# Fitting a minibinder to a Thiofilum DUF4124 protein

The surface to be covered is a helical face of a DUF4124 domain-containing protein from Thiofilum, where leucines and other nonpolar side chains lie among charged ones. Our binder has 65 residues and two helices joined by a loop. All structures and binding effects here are computer predictions, not measurements.

Target: MTKSAYFLLSYMIMCTAMPVQAQLYRWVDAEGKVTYSDKIPPQATNLGHAELNKQGTTVKVAPPAKTAAEINAANEAKLKQQQLAEKAKYKAELERNLTDSYATVDELVAVYENRLSLQKSTLSQLRDTRAKLATELAKQREKLAKIKDKDQIKTLEGFIKTSEADLNTYDKAIEQGLMETLKINEQYEADKKRLEELLADKAAKTGSSGSTSVTPETPAAN

Starting binder: MKKELLKALAELLKIYKKVRKFFEELSENPDIDNSPEYQEAKAIFDFVNSILFELIDAYFDEDDD

Computed backbone of the complex, before any changes:
Amino acid sequence: MTKSAYFLLSYMIMCTAMPVQAQLYRWVDAEGKVTYSDKIPPQATNLGHAELNKQGTTVKVAPPAKTAAEINAANEAKLKQQQLAEKAKYKAELERNLTDSYATVDELVAVYENRLSLQKSTLSQLRDTRAKLATELAKQREKLAKIKDKDQIKTLEGFIKTSEADLNTYDKAIEQGLMETLKINEQYEADKKRLEELLADKAAKTGSSGSTSVTPETPAAN
Amino acid sequence: MKKELLKALAELLKIYKKVRKFFEELSENPDIDNSPEYQEAKAIFDFVNSILFELIDAYFDEDDD
């Protein structure tokens, strides 16, 4: 650092240290005593204070600082509020998509039945493959009980271990397929109920105000 | 009936998941295959698995409503 930098730094410190206009502060210290001073010590900033004018009248009150527990609770509440707001926004988007995607409840039912039919087919295929693998594993275990050659035993034990891992993979896939089936059913029940409500509300509003501007499209001549 | 089957599937899935994970953890030990605990866990898992498949079949047969 150059000597000019030291002079500038010293000058800045000197300028910031010069205010002699005493702002009077009042606070309750850690011992419960009312204290007045022109400067609040750092330990007292958490206790709250009042700023006084020259007549001794309170012109500003600074409340006590929040504790770490209060700050953590506020942050958790804010995060939860943000999560609720995003869920509400997503729900509102889903409702707009419902009325844009489905003119009737029967259309929604058909789409969800197709999704559930795909899950049924997927689960059936996984179960069939698992059953074949389980049958082959049982045959391998019967064969192992009859073999006496140590090299053949070790080889077959390796195949059995692999087949057991494959069974577990299919069991995981079946679990996940069933979890998805349950999720689709929850979505179906919620969407069906909500679409029925939205279409009923739309019909009520159209019935109240639509009697003056009904322009039905010409039906097919069939 | 279909809602009751869905509820039963959901509850059984919780049990199935715990038993499958327990069995998977036991299978990571190469010396466990002969233990009575492993054989008992395997029998329980096979039983839960058979019930799960029966409930899956019953649920999809009730889809017509």

Each step changes the incumbent, the best design so far. Residues numbered above 100 belong to the target, and all others to the binder.

## Step 1: tyrosine 38 to histidine

Q: Tyr38, in helix 2, grazes the target's Glu164. Does histidine leave predicted affinity intact?

A: No, it drops. His38 finds no lasting partner, and contacts of Leu6, Leu13 and Glu24 fall away. The shorter ring may reach the target less well. We keep tyrosine.

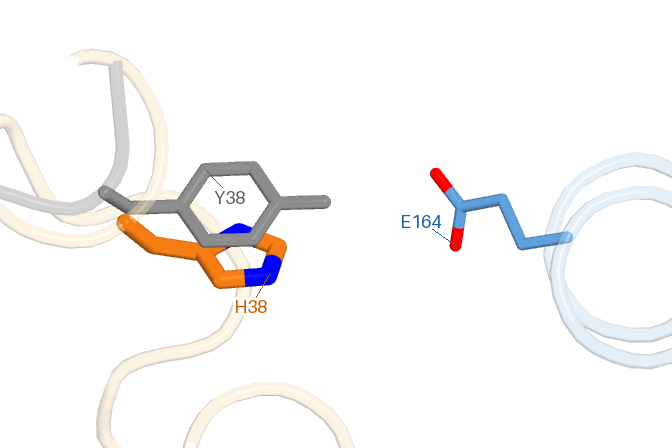
Tyrosine 38 to histidine beside Glu164, with the old side chain gray, the new one orange and the target's residues blue. These views use one predicted model apiece and draw its polar contacts as dashes; the text follows the consensus of the predictions, so the two can differ.

## Step 2: leucine 13 to glutamate, lysine 17 to glutamine

Q: In helix 1, Leu13 rests against Glu175, Leu178 and Met179, and Lys17 against Glu175. Claim: variant and incumbent are predicted to bind about equally. True or false?

A: False; the variant does far worse and is dropped. It cannot be placed reliably on the target. Burying an acid in a largely nonpolar patch is probably costly, though losing lysine may also contribute.

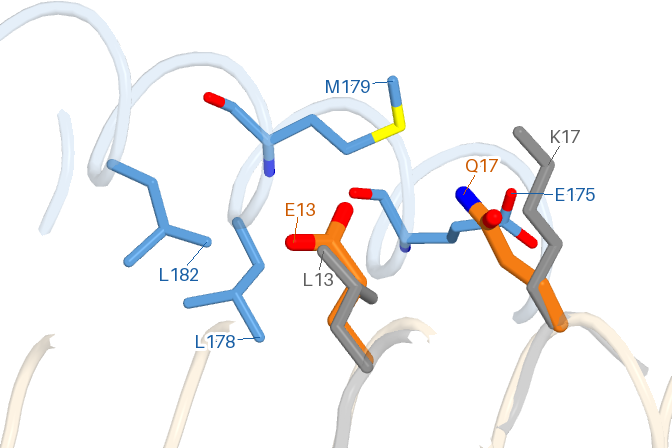
Leucine 13 to glutamate and lysine 17 to glutamine, overlaid on the earlier pose near Glu175, Leu178 and Met179.

## Step 3: tyrosine 59 to glutamate, phenylalanine 60 to leucine

Q: Late in helix 2, Tyr59 hydrogen-bonds to Asn185 and Phe60 lies against Lys120 and Leu123. Does the variant retain less predicted affinity?

A: Yes, far less, and we discard it. No convincing binding arrangement emerges. The rings may together anchor this end of the helix.

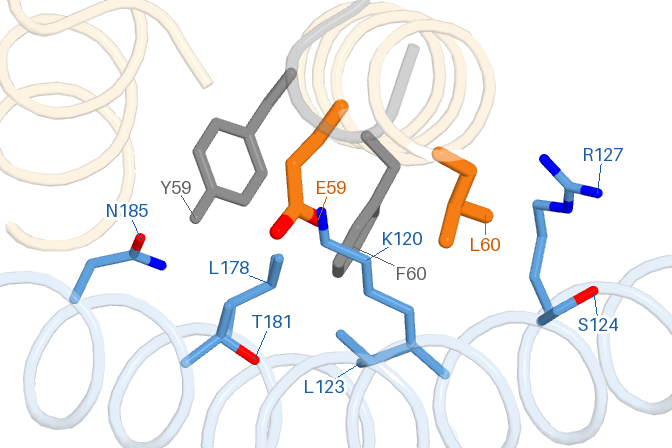
Tyrosine 59 to glutamate and phenylalanine 60 to leucine, near Lys120, Leu123 and Asn185.

## Step 4: proline 30 to methionine

Q: Pro30 sits in the loop without a regular target partner. Is predicted binding lower or higher with methionine?

A: Higher, so this becomes the incumbent. Met30 has no partner either, and Tyr16 loses its hydrogen bond to Asp171's backbone. Contacts do not explain the gain; perhaps removing proline relaxes the loop.

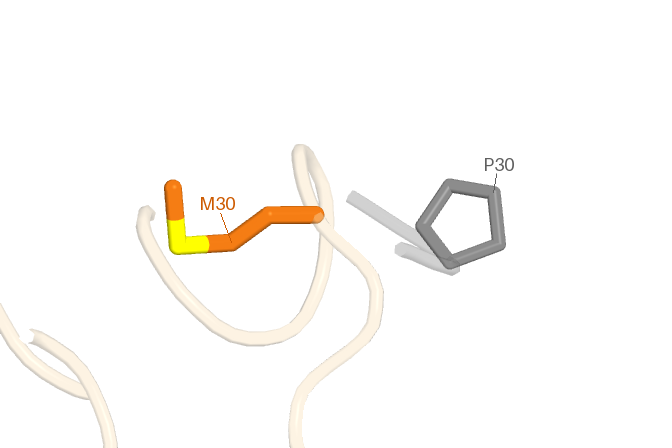
Proline 30 to methionine, with the old binder overlaid on the new pose.

## Step 5: alanine 10 to valine, leucine 13 to glutamate, tyrosine 38 to tryptophan

Q: Ala10 touches Leu182, Leu13 meets Glu175, Leu178 and Met179, and Tyr38 brushes Arg141 and Glu164. With these changes, would you expect a stronger or weaker binder?

A: Much weaker, by prediction, so the incumbent stands. The binder shifts: Val10 meets Met179, Trp38 loses touch, and Glu13 pairs with Arg130 but nears the like-charged Asp171. Glu13 is a recurring suspect, though never tested alone.

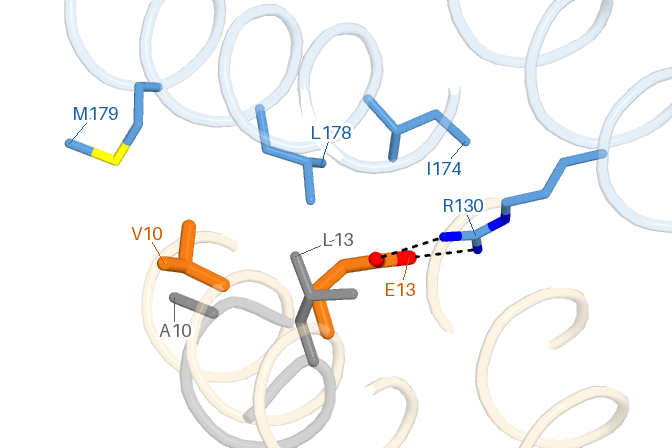
Leucine 13 to glutamate and alanine 10 to valine near Arg130, Leu178 and Met179, with the old binder overlaid on the new pose.

## Step 6: serine 35 to leucine

Q: Ser35, in the loop, makes no persistent target contact. Does leucine leave predicted affinity intact?

A: No, it falls, and serine stays. Leu35 gains no partner, and Tyr16 even recovers its bond to Asp171, so contacts offer no explanation. A small polar residue may suit the loop better.

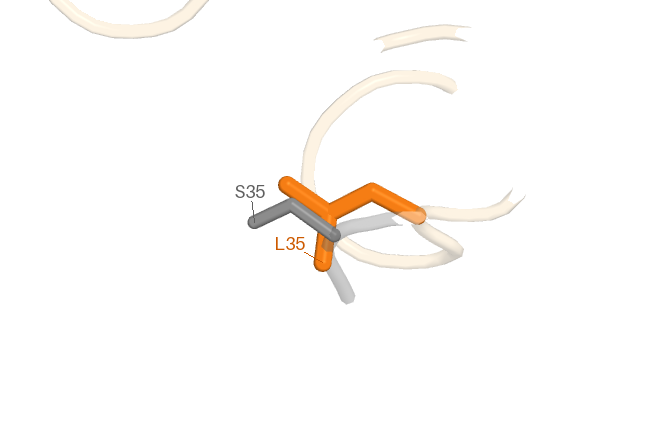
Serine 35 to leucine, with no target residue close enough to show.

## Step 7: isoleucine 32 to methionine, tyrosine 38 to arginine

Q: Ile32, in the loop, and Tyr38 both skim Arg141 and Glu164. Claim: predicted binding stays about equal. True or false?

A: True, so the incumbent stays. Met32 reaches Glu157 and Ile160. Arg38 forms a salt bridge with Glu164 but approaches Arg141, so attraction and repulsion may cancel.

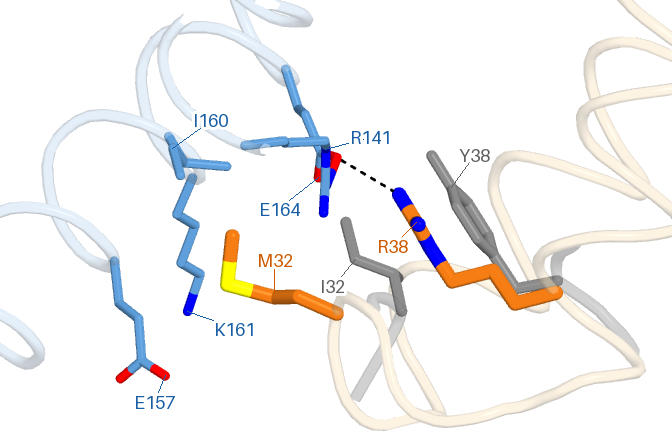
Isoleucine 32 to methionine and tyrosine 38 to arginine, near Arg141, Glu157, Ile160 and Glu164.

## Step 8: tyrosine 16 to histidine, aspartate 33 to serine

Q: Tyr16, in helix 1, leans on Glu175, while the loop's Asp33 forms a salt bridge with Arg141. Does the variant retain less predicted affinity?

A: No, it holds more, and both changes carry forward. His16 hydrogen-bonds to Glu175, Ser33 to Glu157, and Arg20 to Asn168, although Leu6 and Ala10 leave Leu182. Hydrogen-bond donors plausibly suit these acidic partners, but neither change can claim the credit alone.

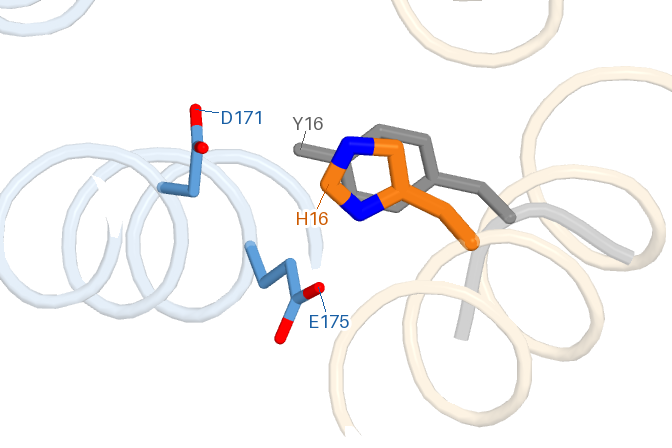
Tyrosine 16 to histidine beside Asp171 and Glu175.

## Step 9: serine 33 to glutamate, serine 35 to leucine

Q: Ser33 hydrogen-bonds to Glu157, and Ser35 has no regular partner. Is predicted binding lower or higher after these changes?

A: Far lower, and both are rejected. Glu33 pairs with Lys161 and Leu35 remains unengaged, while Tyr38 loses a hydrogen bond to Glu164 and Leu52 leaves Leu178. Leu35 already hurt alone, so we cannot simply blame glutamate.

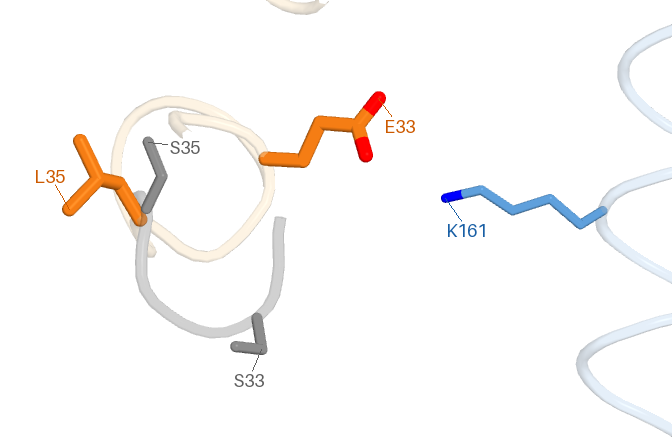
Serine 33 to glutamate and serine 35 to leucine near Lys161, with the old binder overlaid on the new pose.

## Step 10: arginine 20 to histidine, phenylalanine 53 to tryptophan, tyrosine 59 to threonine

Q: Arg20, in helix 1, bonds to Asn168 and Glu175. In helix 2, Phe53 covers Arg127, Arg130 and Ile174, and Tyr59 bonds to Asn185. Would you expect a stronger or weaker binder?

A: Far weaker in the model, so nothing is kept. The binder moves, with Trp53 meeting Arg127, Ile174 and Leu178. His20 hydrogen-bonds to Glu175 but loses the salt bridge and Asn168, while Thr59 only grazes Asn185. Shorter side chains at 20 and 59 may lack the necessary reach.

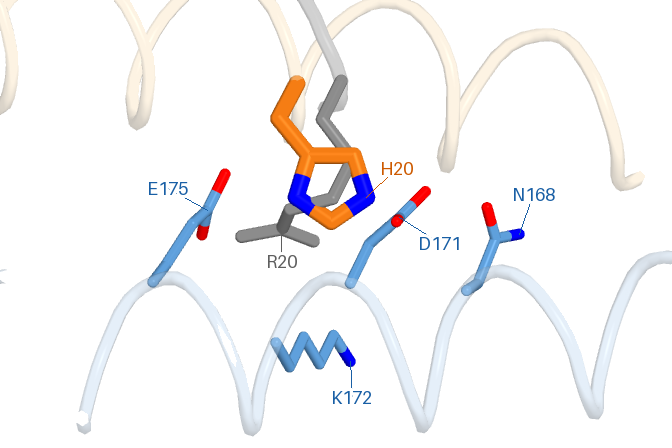
Arginine 20 to histidine among Asn168, Asp171, Lys172 and Glu175.

## Step 11: methionine 1 to serine, lysine 42 to phenylalanine, phenylalanine 45 to leucine

Q: Met1 has no regular partner. In helix 2, Lys42 lies against the like-charged Arg141, and Phe45 against Asp171. Do these changes leave predicted affinity intact?

A: It actually increases, giving a new incumbent. Phe42 settles against Ala134, Leu137 and Leu167, Leu45 brushes Arg130 and Asp171, and Ser1 stays free. Trading repulsion for nonpolar packing at 42 is the likeliest reason, although that change is not isolated.

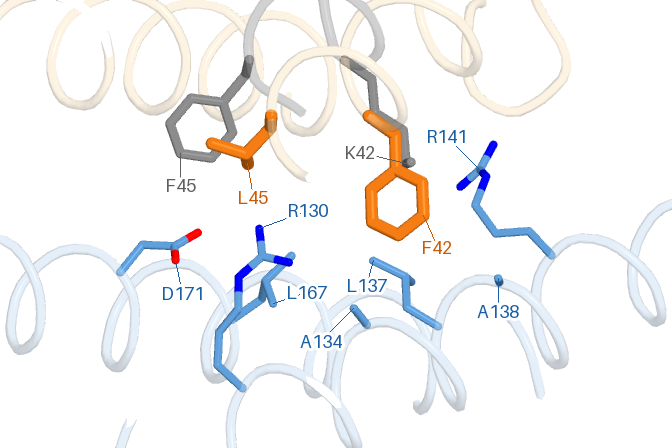
Lysine 42 to phenylalanine and phenylalanine 45 to leucine, near Ala134, Leu137, Arg141, Leu167 and Asp171.

## Step 12: glutamate 24 to glutamine, serine 33 to glutamate, phenylalanine 53 to asparagine

Q: Glu24, in helix 1, hydrogen-bonds to Asn168, Ser33 now makes a backbone bond with Arg141, and Phe53 covers Leu123, Arg127 and Ile174. Claim: predicted binding is about equal. True or false?

A: True, and the incumbent remains. Gln24 scarcely reaches Asn168, and Glu33 nears the acidic Glu157. Asn53 hydrogen-bonds to Arg127, perhaps making up for the lost ring.

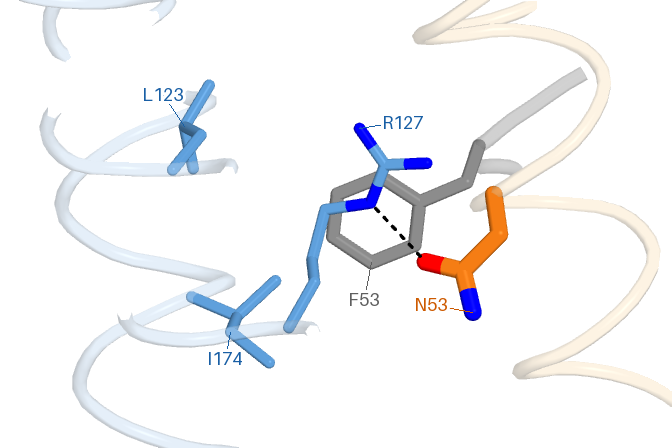
Phenylalanine 53 to asparagine near Leu123, Arg127 and Ile174.

## Step 13: leucine 52 to glutamate, tyrosine 59 to phenylalanine, phenylalanine 60 to methionine

Q: Along helix 2, Leu52 touches Leu178, Tyr59 bonds to Asn185, and Phe60 meets Leu116 and Lys120. Does the variant retain less predicted affinity?

A: Yes, much less, so we set it aside. Phe59, lacking the hydroxyl, trades Asn185 for Leu116, and Met60 lies along Leu116, Ser117 and Lys120. Glu52 presses a charge against Leu178. That mismatch and the lost hydrogen bond are both plausible causes.

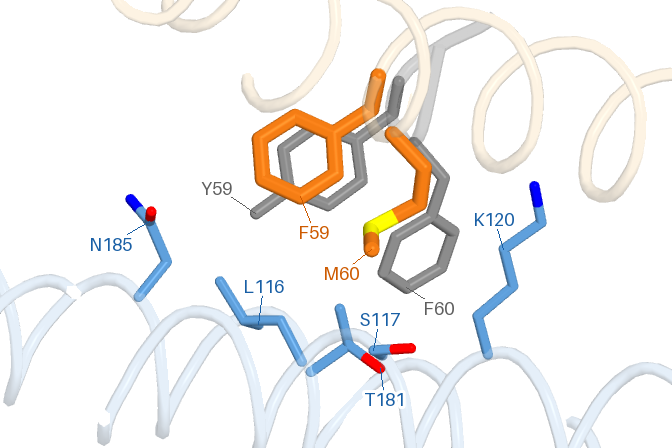
Tyrosine 59 to phenylalanine and phenylalanine 60 to methionine, near Leu116, Lys120 and Asn185.

## Step 14: glutamate 24 to tyrosine, asparagine 49 to glutamate, aspartate 64 to tryptophan

Q: Glu24 bonds to Asn168. Asn49, in helix 2, touches Arg130 and bonds to Asp171, while Asp64 in the tail is unengaged. Is predicted binding lower or higher afterward?

A: Neither; it is essentially the same, so we keep the incumbent. Tyr24 spreads across Glu164, Leu167, Asn168 and Asp171, and Trp64 reaches Glu113, Leu116 and Tyr188. Glu49 pairs with Arg130 but crowds Asp171's charge, possibly offsetting any gain.

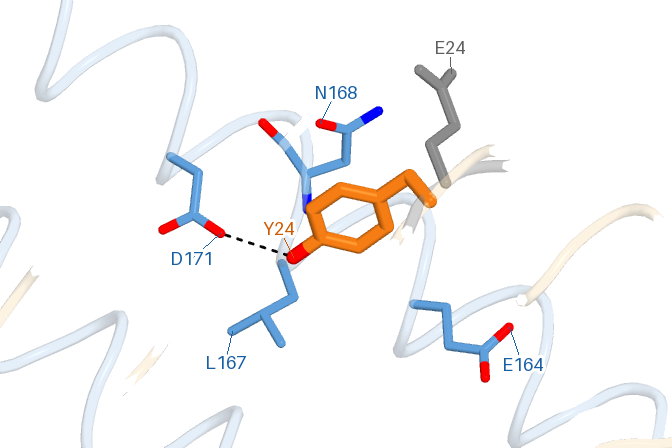
Glutamate 24 to tyrosine among Glu164, Leu167, Asn168 and Asp171.

## Step 15: arginine 20 to lysine

Q: Arg20 hydrogen-bonds to Asn168, lies along Asp171 and Lys172, and forms a salt bridge with Glu175. With lysine, would you expect a stronger or weaker binder?

A: Weaker, the model says, and arginine stays. Lys20 preserves the salt bridge but loses Asn168, and Ile56 leaves Leu178. Arginine's branched tip can probably serve both polar partners at once, which neither lysine nor histidine manages here.

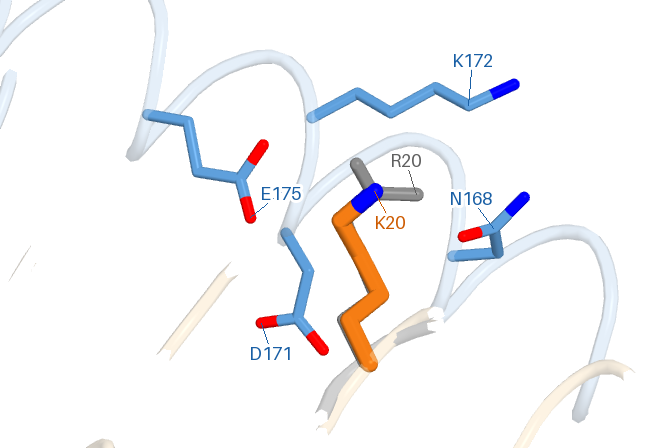
Arginine 20 to lysine beside Asn168, Asp171, Lys172 and Glu175.

## The resulting design

The best design comes from step 11 and carries Ser1, His16, Met30, Ser33, Phe42 and Leu45. It is predicted to bind far better than the start, with a confidently modelled interface.

Final binder: SKKELLKALAELLKIHKKVRKFFEELSENMDISNSPEYQEAFAILDFVNSILFELIDAYFDEDDD

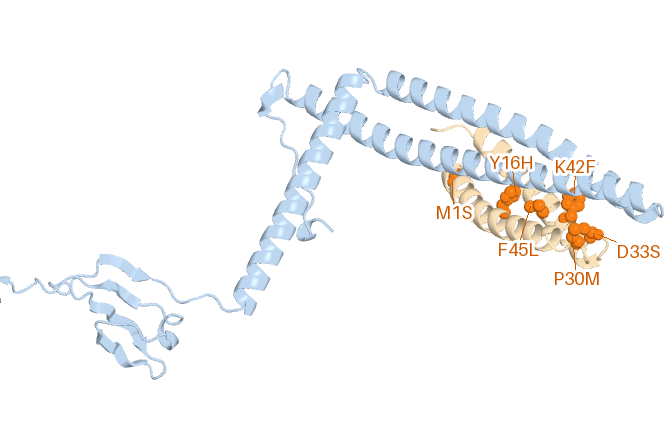
The final complex, with the target pale blue, the binder pale orange and the changed side chains as orange spheres.

## What this target wants

The predictions favor nonpolar side chains at binder positions 13 and 52, against the target's patch around Leu178, and at 42, against Ala134, Leu137 and Leu167. They favor arginine at 20 to span Asn168 and Glu175, with histidine at 16 also bonding to Glu175. Tyr59, reaching Asn185, and Phe60, against Leu116 and Lys120, are worth preserving. Much of this evidence comes from combined changes.

Positions 24, 49 and 53 appear more tolerant, while the loop does best with Met30 and serines at 33 and 35. The predictions argue against acids facing the Leu178 patch, leucine at 35, histidine at 38 and lysine at 20, and against assuming that an added contact or salt bridge must help.